Reading a series of nanobody mutations against a DUF1330 protein

The target was a DUF1330 domain-containing protein from Bacteroidota, and the sequence used may represent just one domain of it. The site covered a helical stretch, the loops on either side and part of a strand, with a mix of hydrophobic, polar and charged side chains.

Target sequence: MNGNKTFLIVNAVPNMDDMASFQSYLSQIVGIFKQYGGSDFQRFKTVEQIMGQGGIKASAIVEFPNTDAIHQMYASEEFNALNDLRKKAYKQEVDLMICEAL

Starting nanobody (VHH): QVQLVESGGGMVQPGGSLRLSCAASGFTYDDYIDSWVRRAPGKGPEWVSVIELVLDAASYADSVEGRFTISRDNAKNTLYLQMNSLKPEDTALYYCARDVFDGVEAIDYWGQGTQVTVSS

Predicted structure:
Amino acid sequence: MNGNKTFLIVNAVPNMDDMASFQSYLSQIVGIFKQYGGSDFQRFKTVEQIMGQGGIKASAIVEFPNTDAIHQMYASEEFNALNDLRKKAYKQEVDLMICEAL
Amino acid sequence: QVQLVESGGGMVQPGGSLRLSCAASGFTYDDYIDSWVRRAPGKGPEWVSVIELVLDAASYADSVEGRFTISRDNAKNTLYLQMNSLKPEDTALYYCARDVFDGVEAIDYWGQGTQVTVSS
């Protein structure tokens, strides 16, 4: 499995006071993921913090063909056009991590 | 064969109340966000309210906050918008919308709309 599957892993704290911005961002960003080869998009809600400092309320995982696809998406006009909306959609900066399956 | 059907619109005087309903049927995915959107004469769509199933949270446009309440009845698969203290500015065609996340993309579904007219 080494190096074959690439994932974008997202950890976030949605802005419960502006769920409209959150909804709008989420719907648009999933389309952008698909545009750059993203698939198998799944969202998770934190049900309980068992260990650690906590604070993350929502997470997501998206498979991409390779790390270059994620870098192209991150640098794209479409992704960066959402920067202001992303700031409204979340209480803090979103963690975006490029990961490989082990 | 998914469907969203709005009802409950009508004519009311300023200060009146209406309750809109949106009956959902045929949906198989559990990851979705429901919203109300309105289109006033001569204007583009304006977001009104949203309810997020996963986070069990709701949010409102500034123009309706404190007057409108979004809610759901899970047993009936029905979304509601309680509209109080209605103003002429609230006159619009009101749509319910559902954004469904199916693992590949977000798909938005819309009802046909229900007209709300607030006039003296």

All structures and binding effects here were computed, not measured. Residues are numbered sequentially along each chain, without an antibody numbering scheme. Each round made one mutation in the best design so far, which I call the baseline.

Round 1 was D99L in CDR3, where the binder's Asp99 had hydrogen bonded to Gln23 and Ser27 on the target helix. The mutant was predicted to bind far more tightly than the starting design and became the baseline. Leu99 lay against the same two residues and also reached target Leu26, while binder Phe101 picked up target Arg43. My reading is that this patch, despite its polar groups, suited a compact hydrophobic side chain better than a carboxylate, which is costly to strip of water.

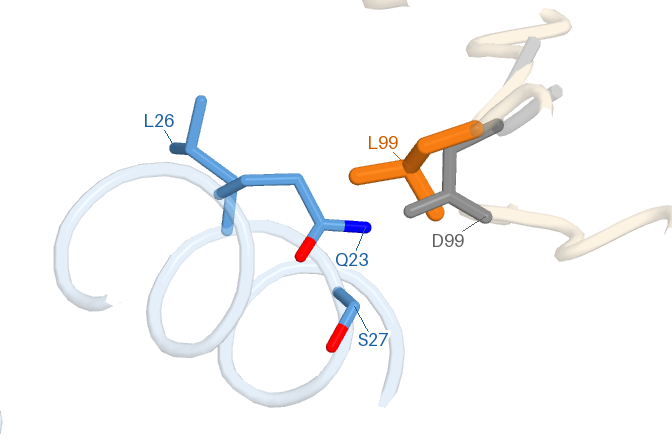
D99L beside target Gln23, Leu26 and Ser27, with the old side chain in gray, the new one in orange and target residues in blue. In every panel, a dashed line is a polar contact in that particular model; a bond that most other predictions lack is treated as absent in the text.

Round 2 moved to CDR2 with E52G. The binder's Glu52 had rested on target Met19 and formed a salt bridge with target Arg43. Predicted recognition of the target was far poorer in this variant, so the baseline stayed. The glycine variant could not be placed reliably, leaving no new contacts to interpret. Losing the charge pair was a plausible cause, though glycine may also have loosened the loop.

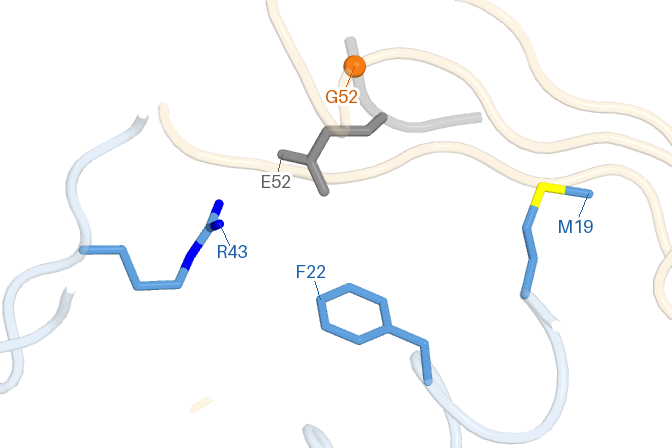
E52G with target Met19, Phe22 and Arg43.

Round 3 tried D108Y in CDR3, where the binder's Asp108 had only grazed target Gln23 and Ser27. The prediction was that, if tested, it should come out ahead of the baseline, and it was carried forward. Tyr108 leaned on both residues and hydrogen bonded to Gln23, which also gained a contact with binder Val50. The benefit could have come from those contacts or simply from removing a negative charge that had no partner on the target.

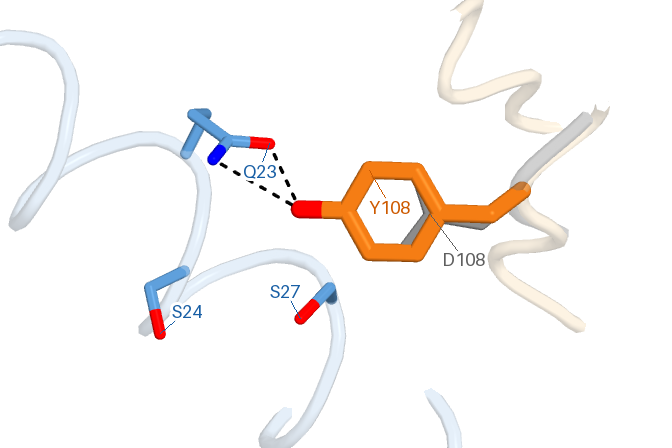
D108Y with target Gln23, Ser24 and Ser27.

Round 4 changed the same position with Y108K, replacing the tyrosine that had bonded to target Gln23 and covered target Ser27. The computed outcome for binding was a large decline, and tyrosine stayed. Lys108 made only marginal contact with Gln23. Elsewhere in CDR3, Phe101 left target Arg43, Gly103 lost its backbone hydrogen bond to target Asp40, and Val104 met target Phe33, Gly38 and Ser39. That suggested a shifted loop, but the contacts did not clearly explain so large a drop.

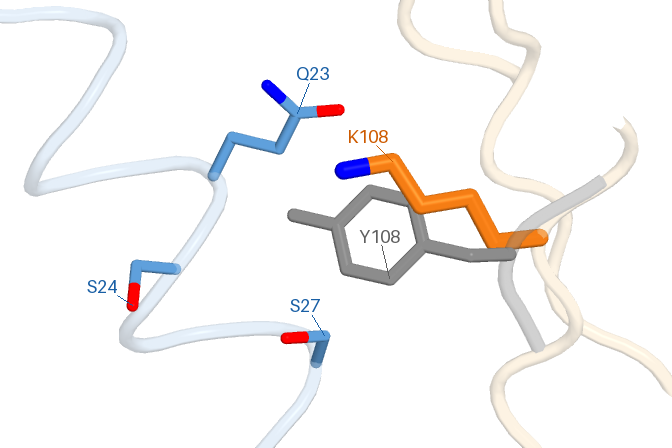
Y108K with target Gln23, Ser24 and Ser27.

Round 5 was L99N, at a binder leucine that now sat against target Gln23 and Ser27. In terms of predicted binding, this was a step backward, and it was dropped. Asn99 hydrogen bonded to Ser27, but the leucine's packing was gone. Binder Phe101 also came away from target Phe41 and Arg43, and binder Glu105 stopped packing against target Lys34. Asparagine is uncharged and close to leucine in size, so the position seemed to need hydrophobic character as well as neutrality.

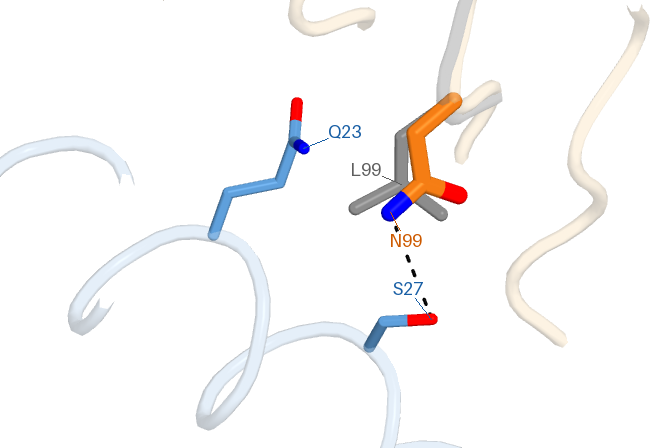
L99N with target Gln23 and Ser27.

Round 6 introduced G103E in CDR3. The binder's Gly103 had made backbone-to-backbone hydrogen bonds with target Asp40 and Phe41. Judged against the baseline, the modelled effect on binding was a reduction, so glycine was kept. Glu103 just brushed Phe41 and made neither bond, binder Phe101 lost target Arg43, and binder Val104 met target Phe33, Gly38 and Ser39. Glycine probably let the two backbones approach closely, and an acidic side chain near Asp40 may have added repulsion.

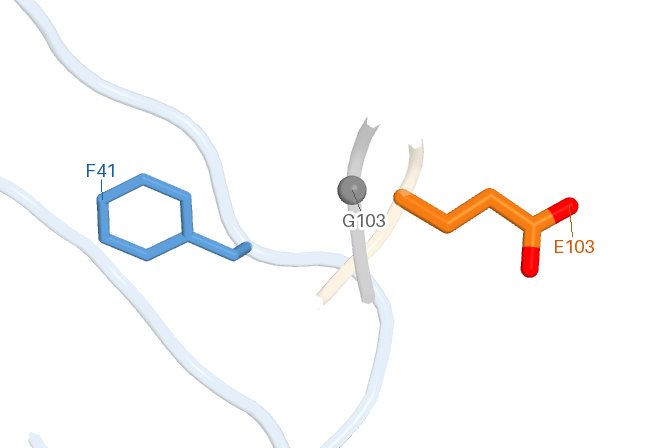
G103E with target Phe41.

Round 7 was S59L in CDR2, where the binder's Ser59 had touched target Met19 and hydrogen bonded to its backbone. The mutant was predicted to bind far more loosely than the baseline and was set aside. Leu59 still touched Met19 but could not supply the hydrogen bond. The binder's Ile33, Val50 and Glu52 also lost contact with the target's Phe22, Ala20 and Met19, respectively, as though the larger side chain had wedged the surfaces apart.

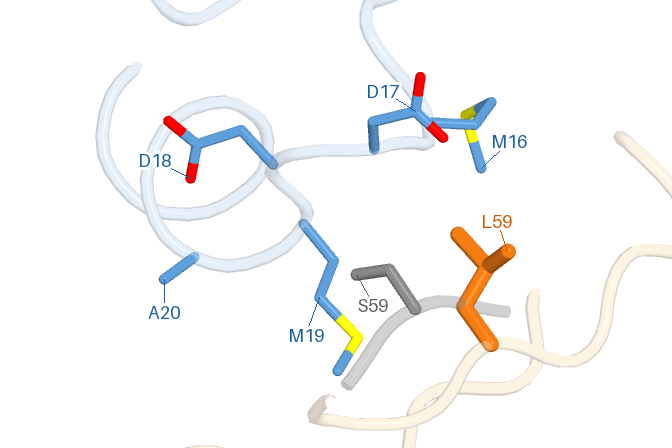
S59L with the target stretch from Met16 to Ala20.

Round 8 tried V54A, also in CDR2. The binder's Val54 had packed against target Lys45 and hydrogen bonded to it through its own backbone. In this variant, predicted recognition of the target improved, and it became the baseline. Ala54 kept the backbone bond and gave up the packing. Binder Ser59 gained target Asp17, while binder Glu52 lost target Met19. These contacts offered no obvious explanation, although removing a beta-branched side chain may have let the loop settle more comfortably.

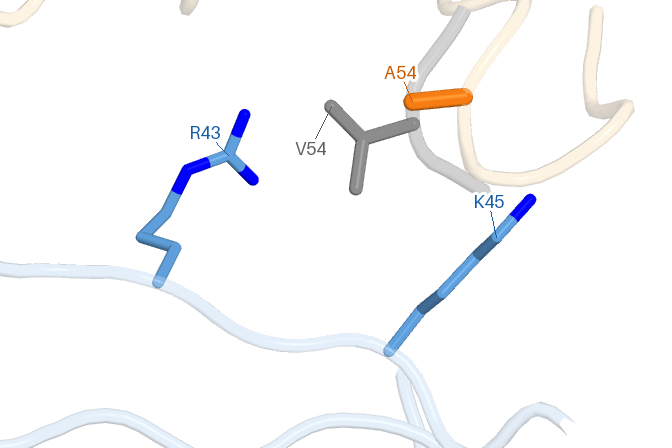
V54A with target Arg43 and Lys45.

Round 9 was S59H. By then the binder's serine touched target Asp17 as well as Met19, with its hydrogen bond to the Met19 backbone intact. If tested, the mutant was expected to finish far behind the baseline, so serine stayed. His59 retained only the packing against Met19. Binder Ser35 gained a hydrogen bond to target Gln23, but the binder's Ile33, Val50 and Tyr108 lost packing with the target's Phe22, Ala20 and Gln23, respectively. As with leucine, added bulk and a missing hydrogen bond were the likely problems.

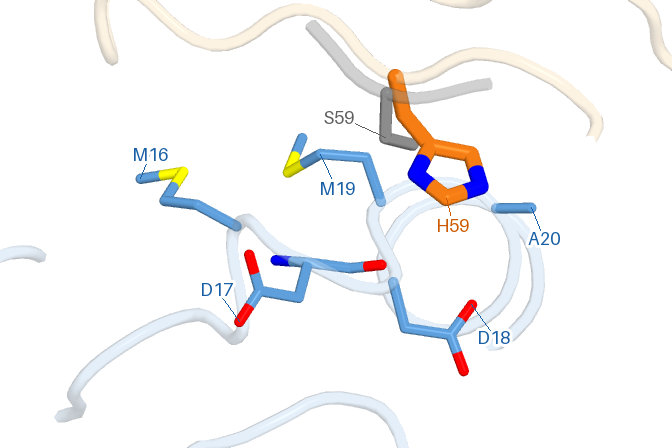
S59H with the target stretch from Met16 to Ala20.

Round 10 brought the change E52T, at the binder glutamate that paired with target Arg43. The predicted result was a steep decline in binding, and the baseline held. Thr52 packed against target Met19 with no salt bridge. Binder Trp47 gained target Ala20, while binder Ser59 and Phe101 lost target Asp17 and Phe41, respectively. A short, neutral side chain apparently could not stand in for a carboxylate that reached the arginine.

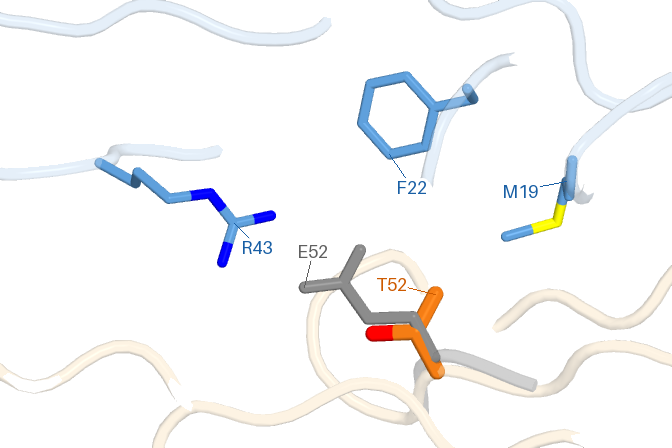
E52T with target Met19, Phe22 and Arg43.

Round 11 tried Y108N, replacing the binder tyrosine that lay across target Gln23 and Ser27 and hydrogen bonded to the former. For predicted binding, it was neither a gain nor a loss, and the baseline was unchanged. Asn108 hardly reached Gln23. Since the ring could go at no clear cost, the gain in round 3 may have owed more to removing aspartate than to adding tyrosine.

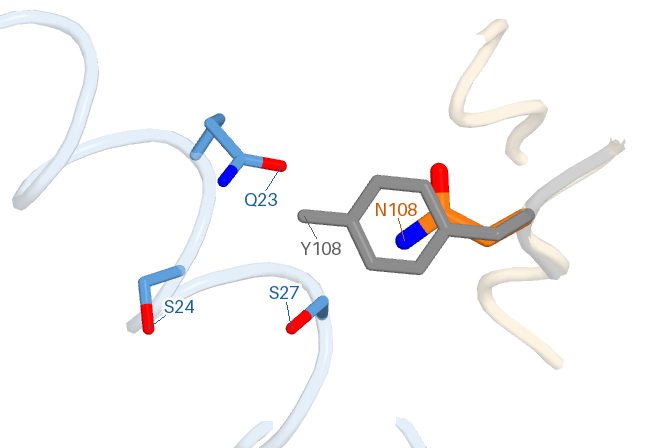
Y108N with target Gln23, Ser24 and Ser27.

Round 12 was L99F, at the binder leucine resting on target Gln23 and Ser27. Its computed effect on binding was a large reduction from the baseline, so leucine remained. Phe99 touched both residues plus target Leu26. Further along CDR3, Gly103 lost its backbone bond to target Asp40, and Val104 met target Gly38 and Ser39. The ring was probably too large or too rigid for the space, so hydrophobicity helped here only with a suitable shape.

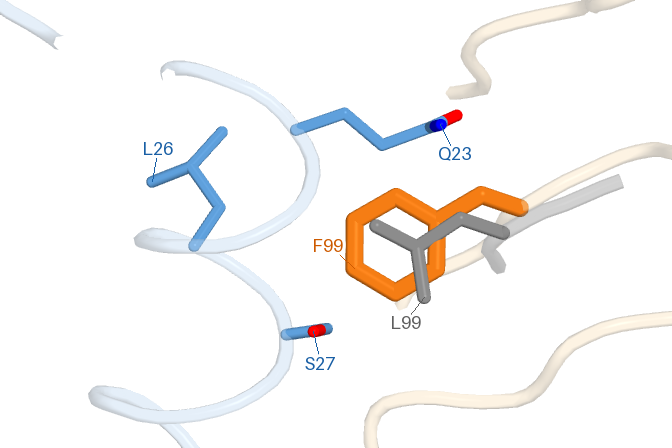
L99F with target Gln23, Leu26 and Ser27.

Round 13 made Y108R, again exchanging the tyrosine that contacted target Gln23 and Ser27. The binder was predicted to be about on par with the baseline, which was retained. Arg108 hydrogen bonded to both residues. Binder Trp47 gained target Ala20 and binder Val104 gained target Phe33 and Gly38, while binder Phe101 and Gly103 lost their links to target Arg43 and Asp40, respectively. Lysine had brought the same losses, so neither those nor positive charge alone seemed to account for its poor showing.

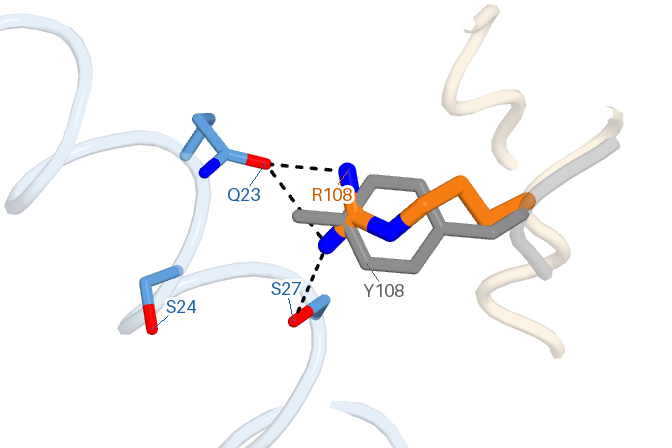
Y108R with target Gln23, Ser24 and Ser27.

Round 14 was Y108S, which removed the ring lying on target Gln23 and Ser27 and left a small hydroxyl side chain. Modelled recognition of the target was about equal to the baseline's, and tyrosine stayed. Ser108 had no consistent contact with the target at all, which supported the idea that direct contact from this position was optional.

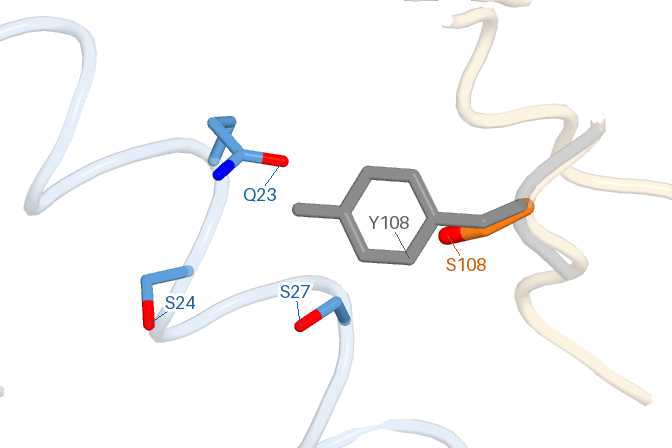
Y108S with target Gln23, Ser24 and Ser27.

Round 15 tried S59E, at the binder serine that touched target Asp17 and Met19 and bonded to the latter's backbone. The prediction placed it behind the baseline, and it was not kept. Glu59 touched Met19 without the hydrogen bond. Binder Trp47 gained target Ala20, but binder Val50 lost it, and binder Ile33 lost target Phe22. Leucine and histidine had shown these losses too, which pointed to size and the missing hydroxyl more than to charge.

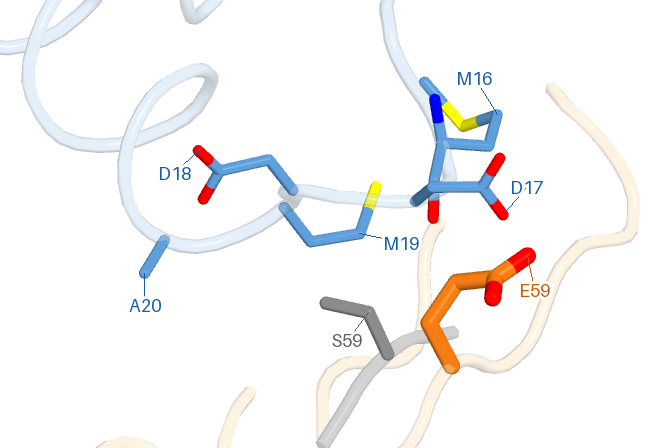
S59E with the target stretch from Met16 to Ala20.

Round 16 changed the binder by E52I, putting a hydrophobic residue in place of the salt bridge partner of target Arg43. The computed outcome was a sharp fall in binding, so glutamate stayed. Ile52 nestled against target Met19 and Phe22. Binder Trp47 and Leu55 gained target Ala20 and Lys45, respectively, but binder Ile33 and Leu55 both lost Phe22, and binder Ala57 lost target Met16. As with threonine, new packing did not appear to repay the loss of the charge pair.

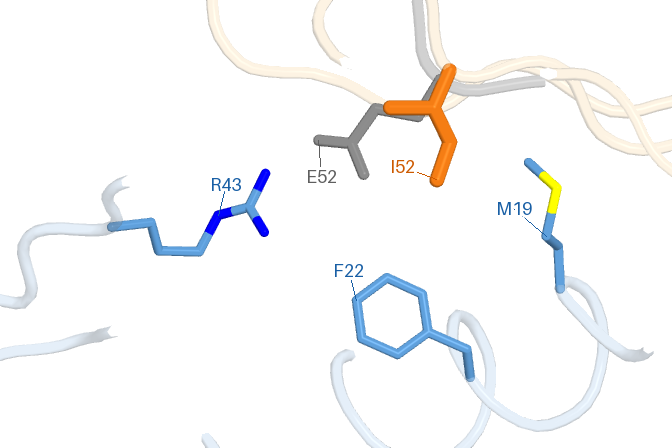
E52I with target Met19, Phe22 and Arg43.

Round 17 was A54Q, where the binder's Ala54 had contacted target Lys45 only through a backbone hydrogen bond. In terms of predicted binding, it made no real difference, and alanine was kept. Gln54 made the same bond and added no other contact. The position seemed to tolerate a longer side chain, consistent with valine's branching close to the backbone having been the drawback.

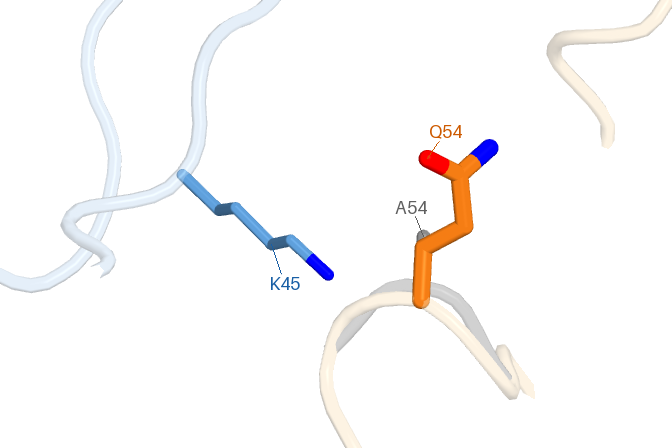
A54Q with target Lys45.

The best design overall was the baseline set in round 8, carrying V54A, D99L and D108Y. It was predicted to bind far better than the starting nanobody, and its interface was modelled with confidence.

Final nanobody: QVQLVESGGGMVQPGGSLRLSCAASGFTYDDYIDSWVRRAPGKGPEWVSVIELALDAASYADSVEGRFTISRDNAKNTLYLQMNSLKPEDTALYYCARLVFDGVEAIYYWGQGTQVTVSS

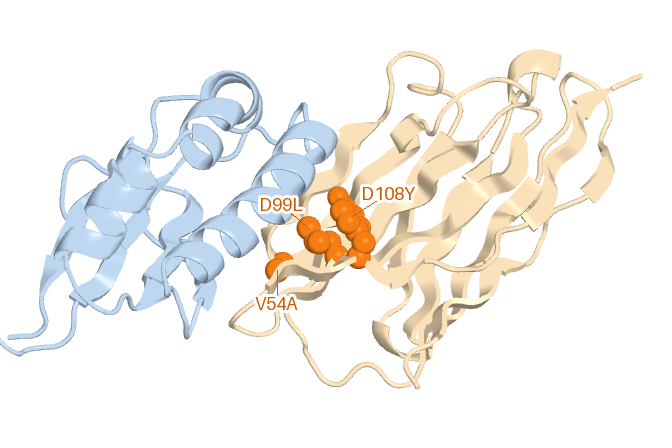
The whole final complex, with the target in pale blue, the binder in pale orange and the side chains that differ from the start as orange spheres.

For anyone designing against this site, the predictions favored two specific polar anchors in CDR2. One was Glu52, paired with target Arg43, which binder Asp31 also engaged. The other was a small Ser59, hydrogen bonded to the backbone of target Met19. In CDR3 they favored a medium-sized aliphatic residue, Leu99, against the target helix at Gln23 and Ser27, and Gly103 for backbone pairing with target Asp40 and Phe41. Binder Phe101 covered target Leu26, Val30 and Phe41, and binder Glu105 paired with target Lys34, but neither was mutated, so their importance remained untested.

The predictions left more freedom at binder position 54, where alanine or glutamine was preferable to valine, and at 108, where tyrosine, asparagine, arginine and serine were comparable but aspartate and lysine fared worse. They argued against trading the salt bridge at 52 for packing, enlarging 59, putting glutamate at 103, or making 99 either polar or aromatic.